Biochemist: The target is a RapZ C-terminal domain-containing protein from Actinomycetes: MTNAPLVRIVSFGYGHDDPPTATITYDLRVLFRNPHRDPAMRYLTGLDDAVYTHVLATPGIERVATNAADTARGLLADTGGPIVIATGCVGGRHRSVGMARRIAEHLHAAGTDVDIDHRDVHRDVLPTVTHRAH

The starting binder is a nanobody: EVQLLESGGGEVQPGGSLRLSCAASGFTISGYTLSWYRQAPGKQREWVSVIRWDGSTRYAESVKGRFTISRDNAKNTLYLQMSSLRAEDTAVYYCAKDPVRPSKSALYWGQGTLVTVKP

Co-folded model of the target and the binder:
């Protein structure tokens, strides 16, 4: 029998499908608005190291990532899990992906196994329109 | 240590089929989200498909209906079944686990396996 991780992190875009069900959801739209809209980064994602570095340089991101990882570890120890952390931004490609990656790095460094699901990272770049049903 | 080893690439005629394998070690694939990517000569890496921890799958539009991602938990192996192959599918194919280690890469990558679809 194989072990599945008891902590999962889901990055997503509010401009796509409904937010995932999670133990804690971090809404990065309001707290970390105004990421640079560098044209060189428009078609990259938070999986690219340049975007990741840019996201991590945003004031407050590292504090949230550290505290989210500590909280997930504590809740896992206290409850037995599973623990789901969701990170959301508008498109689900940059801030949410970078945050999810950083939380996972902290968890890994602390010896906690984790799965990362970047739900919307490969979806099309959103225009300024809201979510539409098909 | 997480390791991914792709195999099954080769030369194939247009319209042909291949099955790629990605043998995983250092973790149990059944609990994780895993992906295939590809890189054609002179191009950037392109996402191909994902299978999530719950078994749900998604595909790039360019391969939808022709490729099927799957896994065999007993063999700890991820697969990509490719059919109706076209010249534009020629690429080195990589399996990937979203990385949790602080590395220069966002994803753990295998060494890749070359698929060549003859013109």
């Amino acid at each position: 029998m194989t072990n599945a991780p008891l902590v999962r992190i889901v990055s997503f875009g509010y401009g796509h499908d409904d937010p995932p069900t999670a133990t804690i959801t971090y809404d990065l739209r309001v707290l970390f608005r105004n990421p640079h809209r560098d044209p060189a980064m428009r078609y990259l994602t938070g999986l690219d190291d340049a975007v990741y570095t840019h996201v991590l340089a945003t004031p407050g991101i590292e504090r949230v990532a550290t505290n989210a990882a500590d909280t997930a570890r504590g809740l896992l120890a206290d409850t037995g899990g599973p623990i789901v952390i969701a990170t959301g931004c508008v498109g689900g490609r940059h801030r949410s992906v970078g945050m999810a990656r950083r939380i996972a790095e902290h968890l890994h460094a602390a010896g906690t196994d984790v799965d990362i699901d970047h739900r919307d990272v490969h979806r099309d770049v959103l225009p300024t329109v809201t979510h539409r049903a098909h | 240590e997480v390791q991914l080893l792709e195999s099954g690439g080769g030369e194939v005629q247009p319209g042909g089929s291949l099955r790629l394998s990605c043998a995983a070690s250092g973790f149990t694939i059944s609990g994780y989200t895993l992906s295939w990517y590809r890189q054609a000569p002179g191009k950037q890496r392109e996402w191909v498909s994902v299978i999530r921890w719950d078994g749900s799958t998604r595909y790039a539009e360019s391969v939808k209906g022709r490729f099927t991602i799957s896994r065999d938990n007993a063999k700890n192996t991820l697969y990509l079944q490719m059919s109706s192959l076209r010249a534009e599918d020629t690429a080195v194919y990589y399996c990937a686990k979203d990385p949790v280690r602080p590395s220069k890469s966002a994803l753990y990558w295998g060494q890749g396996t070359l698929v060549t679809v003859k013109p």

How does it sit?

Structural biologist: All structures and outcomes here are computed predictions, untested by experiment. Numbering is sequential along each chain. In CDR1, Y32 lies against target P5, D113 and D115, and T33 hydrogen-bonds to D115. In CDR2, R52 forms a salt bridge with target D117, W53 rests on R8, and R58 bonds to the R119 backbone. Framework W47 meets target H122, while CDR3's D98 and V100 cover target I116.

Biochemist: Would a design with D98->G and S105->D outcompete the start?

Structural biologist: No, it is predicted to lose. Glycine gives up most of the contact with target I116, and position 105 has no lasting partner either way. Binder R101 gains contact with target E105, apparently without compensating.

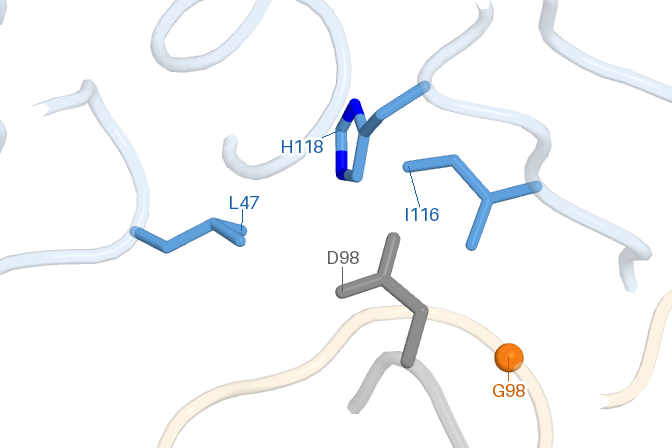
D98->G near target L47, I116 and H118, with the old side chain gray, the new one orange and target residues blue. The close-ups each come from a single predicted structure, whose polar contacts are dashed; the description keeps to bonds found in a majority of the models.

Biochemist: Are T28->N and A106->S bad news for binding?

Structural biologist: No, good news: predicted binding rises, and both carry forward. Binder T28 only grazes target T2 and N3, whereas N28 settles against M1 and T2. Position 106 loses its faint contacts, so a closer fit to the target's N-terminus is a plausible explanation.

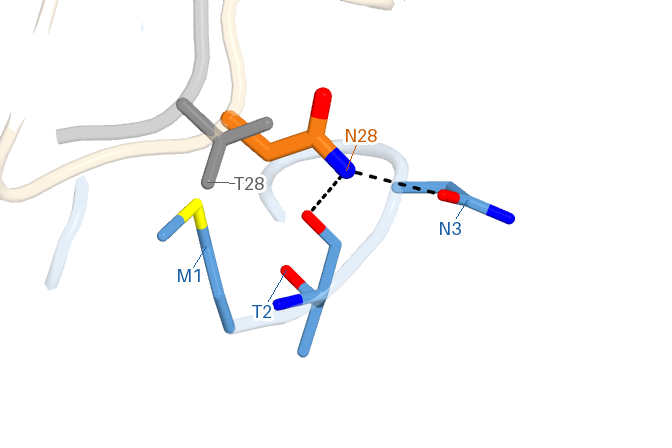
T28->N beside target M1, T2 and N3.

Biochemist: Do D98->N and V100->I improve binding, or are they a liability?

Structural biologist: A large liability, in the prediction. Position 98 still just brushes target I116. Binder V100 now rests on target R101, but the larger isoleucine lies on I116 instead, and binder W53 loses its hydrogen bond and packing with target D117.

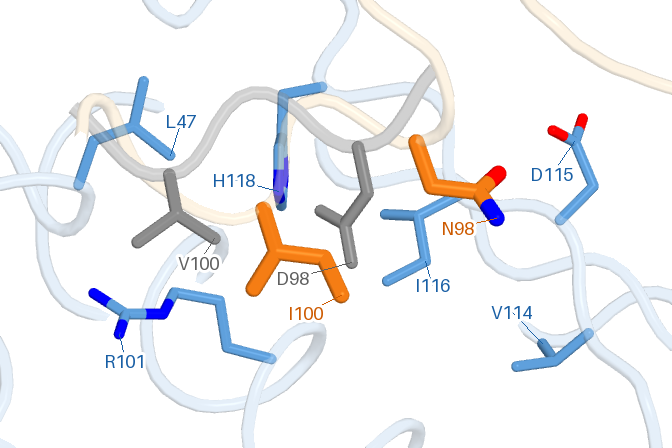
V100->I and D98->N near target R101 and I116, with the old binder laid onto the new pose.

Biochemist: Would S30->L with D98->E outcompete the best design so far?

Structural biologist: No, it would be expected to lose. Binder L30 hardly reaches the target. The longer E98 forms a salt bridge with target R101 and contacts I116 and H118, but the pose shifts and binder V100 leaves that arginine. A new charge pair may not repay what it displaces.

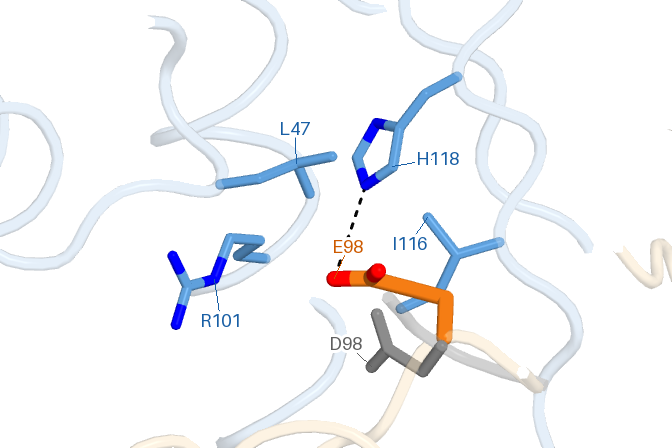
D98->E among target L47, R101, I116 and H118.

Biochemist: Do P102->L and Y108->R hurt?

Structural biologist: Yes, modelled binding suffers. Binder P102 rests against target D49, and Y108 skims target H108. Neither replacement keeps a contact, and removing proline may also loosen CDR3.

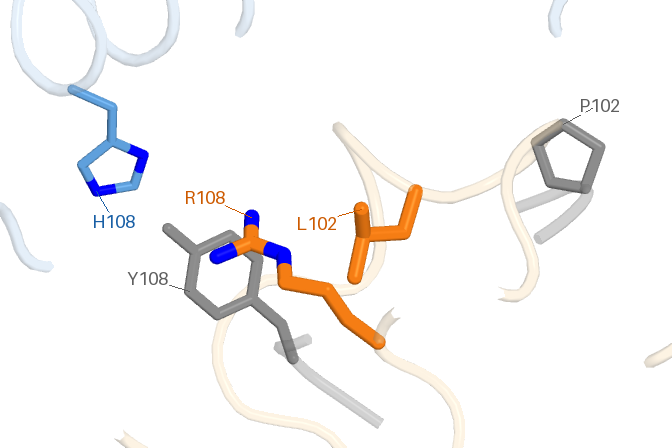
P102->L and Y108->R with target H108, the old binder laid onto the new pose.

Biochemist: Are R52->S and V100->T an improvement or a liability?

Structural biologist: They improve predicted binding, and both are kept. Binder S52 hydrogen-bonds to target D117, while binder R58 takes over the salt bridge, lies along target R119 and leaves the like-charged R123. Binder T100, similar in shape to valine, keeps target R101 and adds L47. Either substitution could be responsible.

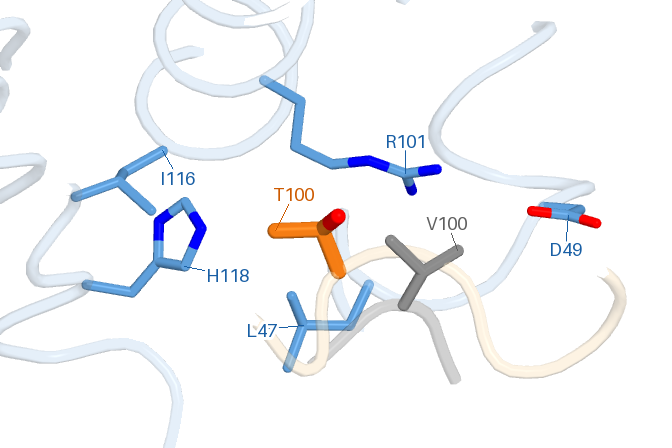
V100->T near target L47, D49 and R101.

Biochemist: Would S52->N with R58->Q beat that design?

Structural biologist: No, it is predicted to lose badly. No reliable pose emerges, so the new contacts are unknown. Both original residues hold target D117, and enlarging one while removing the other's charge plausibly disrupts that arrangement.

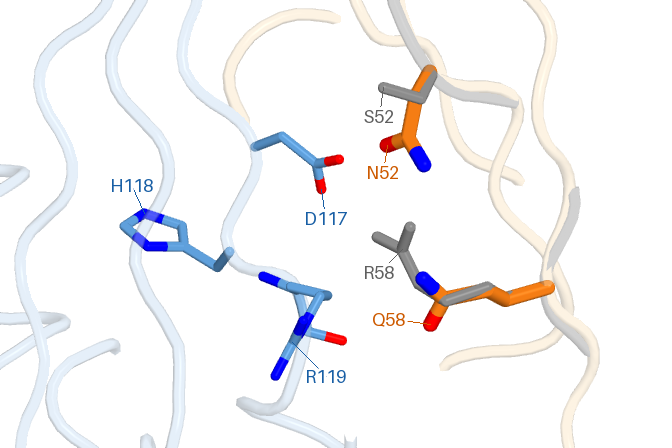
R58->Q and S52->N near target D117, H118 and R119, with the variant laid onto the earlier pose.

Biochemist: Are S30->R and W53->L bad news?

Structural biologist: Yes, predicted binding falls sharply. Position 30 has no stable partner before or after. Leucine keeps target R8 but loses D117, both of which the broad tryptophan ring spans. Binder G31 also loses its backbone bond to target R8, and Y32 its contact with D115.

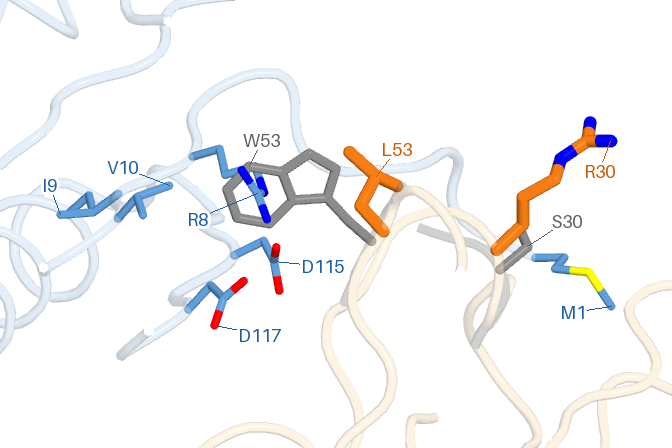
W53->L and S30->R with target M1, R8, D115 and D117.

Biochemist: Do G31->Y and R58->G help or hinder?

Structural biologist: They greatly hinder modelled binding. Binder Y31 keeps the backbone bond to target R8 and adds contacts with N3, A4 and P5. But G58 forfeits the salt bridge to target D117 and all contact with R119, which probably outweighs those additions.

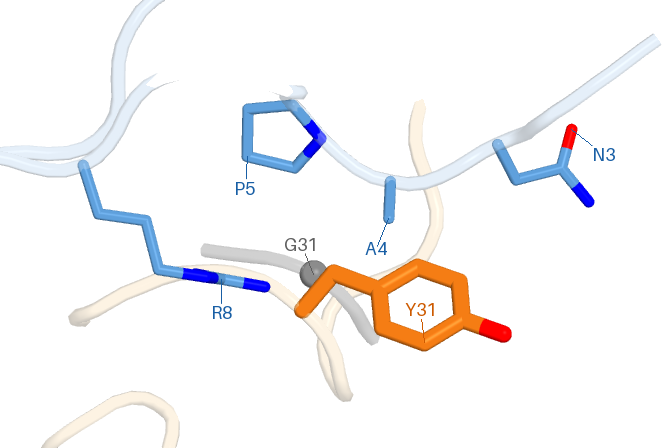
G31->Y beside target N3, A4, P5 and R8.

Biochemist: Would T33->A with the binder's R101->Y outcompete the best design so far?

Structural biologist: No, the prediction puts it far behind. Alanine retains the backbone bond to target D115 but lacks the hydroxyl for the second hydrogen bond. Binder position 101 loses only glancing contacts, so I suspect the missing hydroxyl, though the effects are not separated.

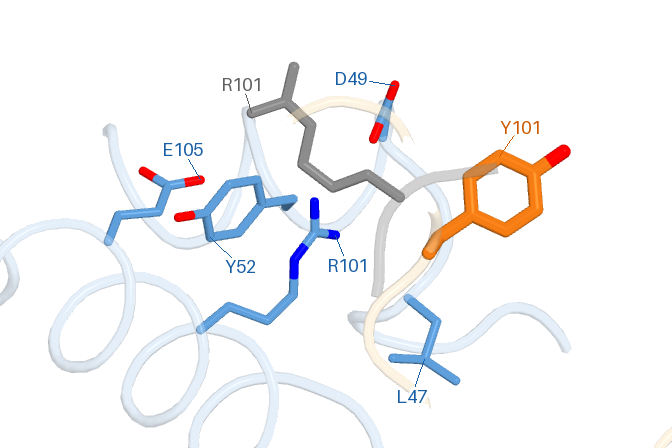
Binder R101->Y near target D49, Y52, R101 and E105.

Biochemist: Is S52->R with S103->V bad for binding?

Structural biologist: Yes, computed binding weakens. Binder R52 regains its salt bridge with target D117, but R58 loses both D117 and R119 and returns beside the target's positive R123. Position 103 makes no lasting contact either way.

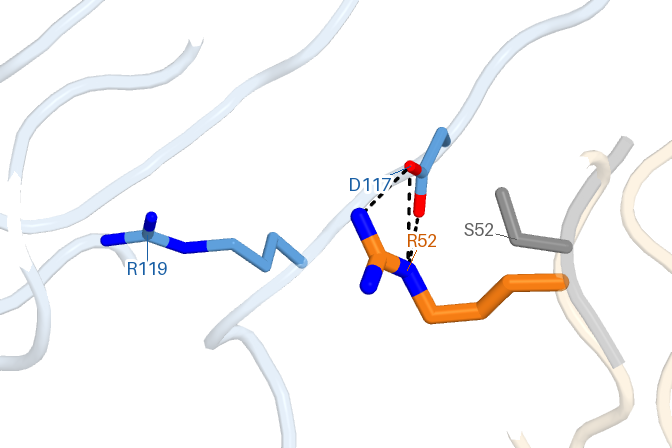
S52->R beside target D117 and R119.

Biochemist: Do G26->V and Y32->R improve binding, or are they a liability?

Structural biologist: They improve predicted binding, and both carry forward. Binder R32 stays against target P5, replaces tyrosine's hydrogen bond to D113 with a salt bridge, and bonds to the N3 backbone. Position 26, previously unengaged, joins N28 in backbone pairing with target T2. Together they seem to secure the target's N-terminus, although binder G31 loses its bond to R8.

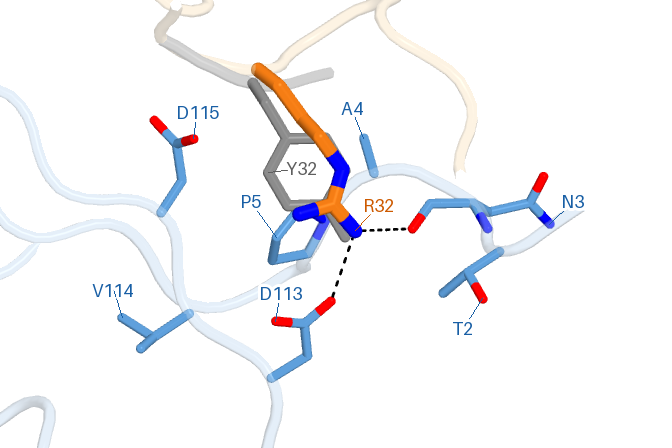
Y32->R among target N3, P5, D113 and D115.

Biochemist: Would N28->T with S52->R win against that design?

Structural biologist: No, it is expected to lose. Binder T28 merely rests on target N3, giving up asparagine's contact with M1 and bonds to T2 and N3. Binder V26 and R32 lose their bonds to that segment too. Salt bridges from binder R52 to target D117 and from R58 to target D120 apparently cannot compensate.

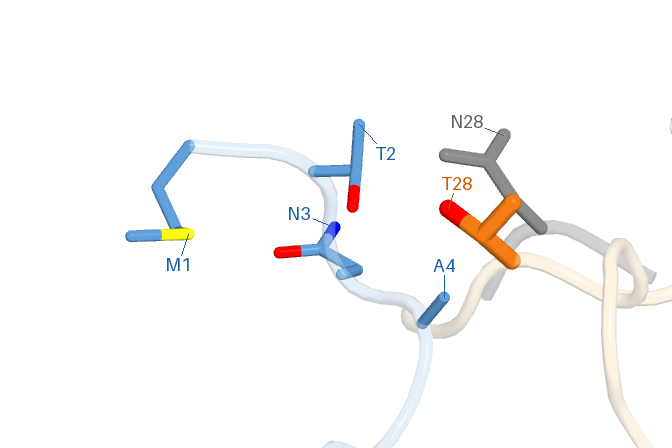
N28->T beside target M1, T2, N3 and A4.

Biochemist: Do R32->Y and T33->P spell trouble?

Structural biologist: Yes, predicted binding drops steeply, and the pose is too uncertain to read contacts from. Tyrosine removes the charge facing target D113, while proline has neither a hydroxyl nor a backbone NH, which could undo the bonding to target D115.

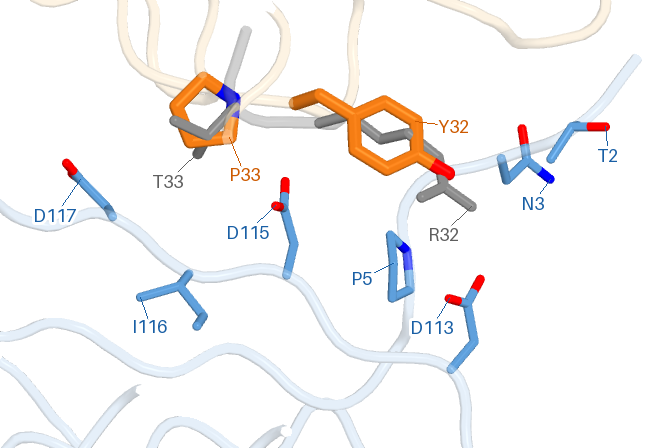
R32->Y and T33->P near target P5, D113, D115 and D117.

Biochemist: Are S30->M and G31->E a gain or a liability?

Structural biologist: Neither; predicted binding is about level, so they are not kept. Position 30 still only grazes target A4. Binder E31 gains a salt bridge with target R8, while R32 loses its bond to the N3 backbone, perhaps an even trade.

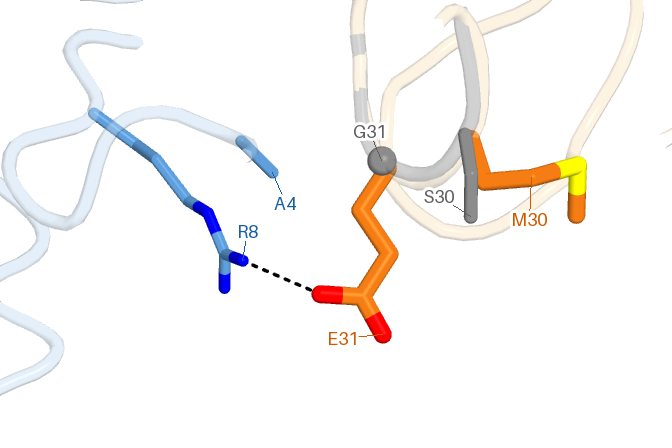
G31->E and S30->M beside target A4 and R8.

Biochemist: Which design is best overall?

Structural biologist: The one carrying G26->V, T28->N, Y32->R, R52->S, V100->T and A106->S, with a confidently modelled interface and far better predicted binding than the start: EVQLLESGGGEVQPGGSLRLSCAASVFNISGRTLSWYRQAPGKQREWVSVISWDGSTRYAESVKGRFTISRDNAKNTLYLQMSSLRAEDTAVYYCAKDPTRPSKSSLYWGQGTLVTVKP

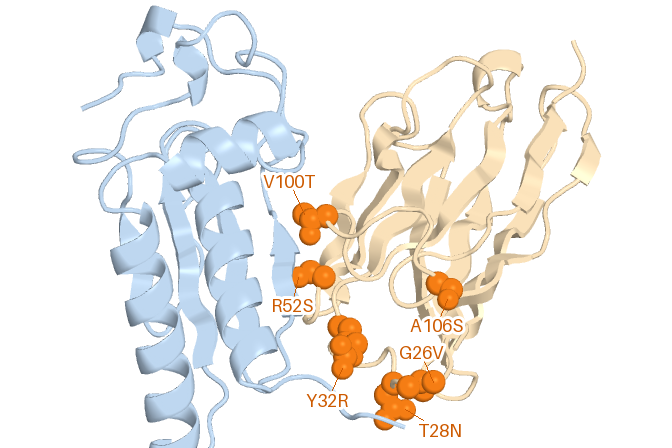
The final complex, with the target pale blue, the binder pale orange and side chains that differ from the start as orange spheres.

Biochemist: What does this target want from a binder?

Structural biologist: The substitutions come in pairs, so individual preferences are inferences. The predictions favor polar and positive partners for the target's acidic row: R32 for D113, the T33 hydroxyl for D115, and a small S52 alongside R58 for D117. They also favor a broad aromatic at binder position 53, lying across the target's strands, and V26 with N28 pairing along its N-terminus. A compact T100 meets target R101, framework Y37 and W47 hold H122, and framework N76 touches M1.

They disfavor designs that strip the binder's R58 charge or T33 hydroxyl, shrink W53, enlarge S52, or replace D98 or P102. Extra contacts bring no predicted gain in these designs when the established hold on the acidic row or the N-terminus gives way.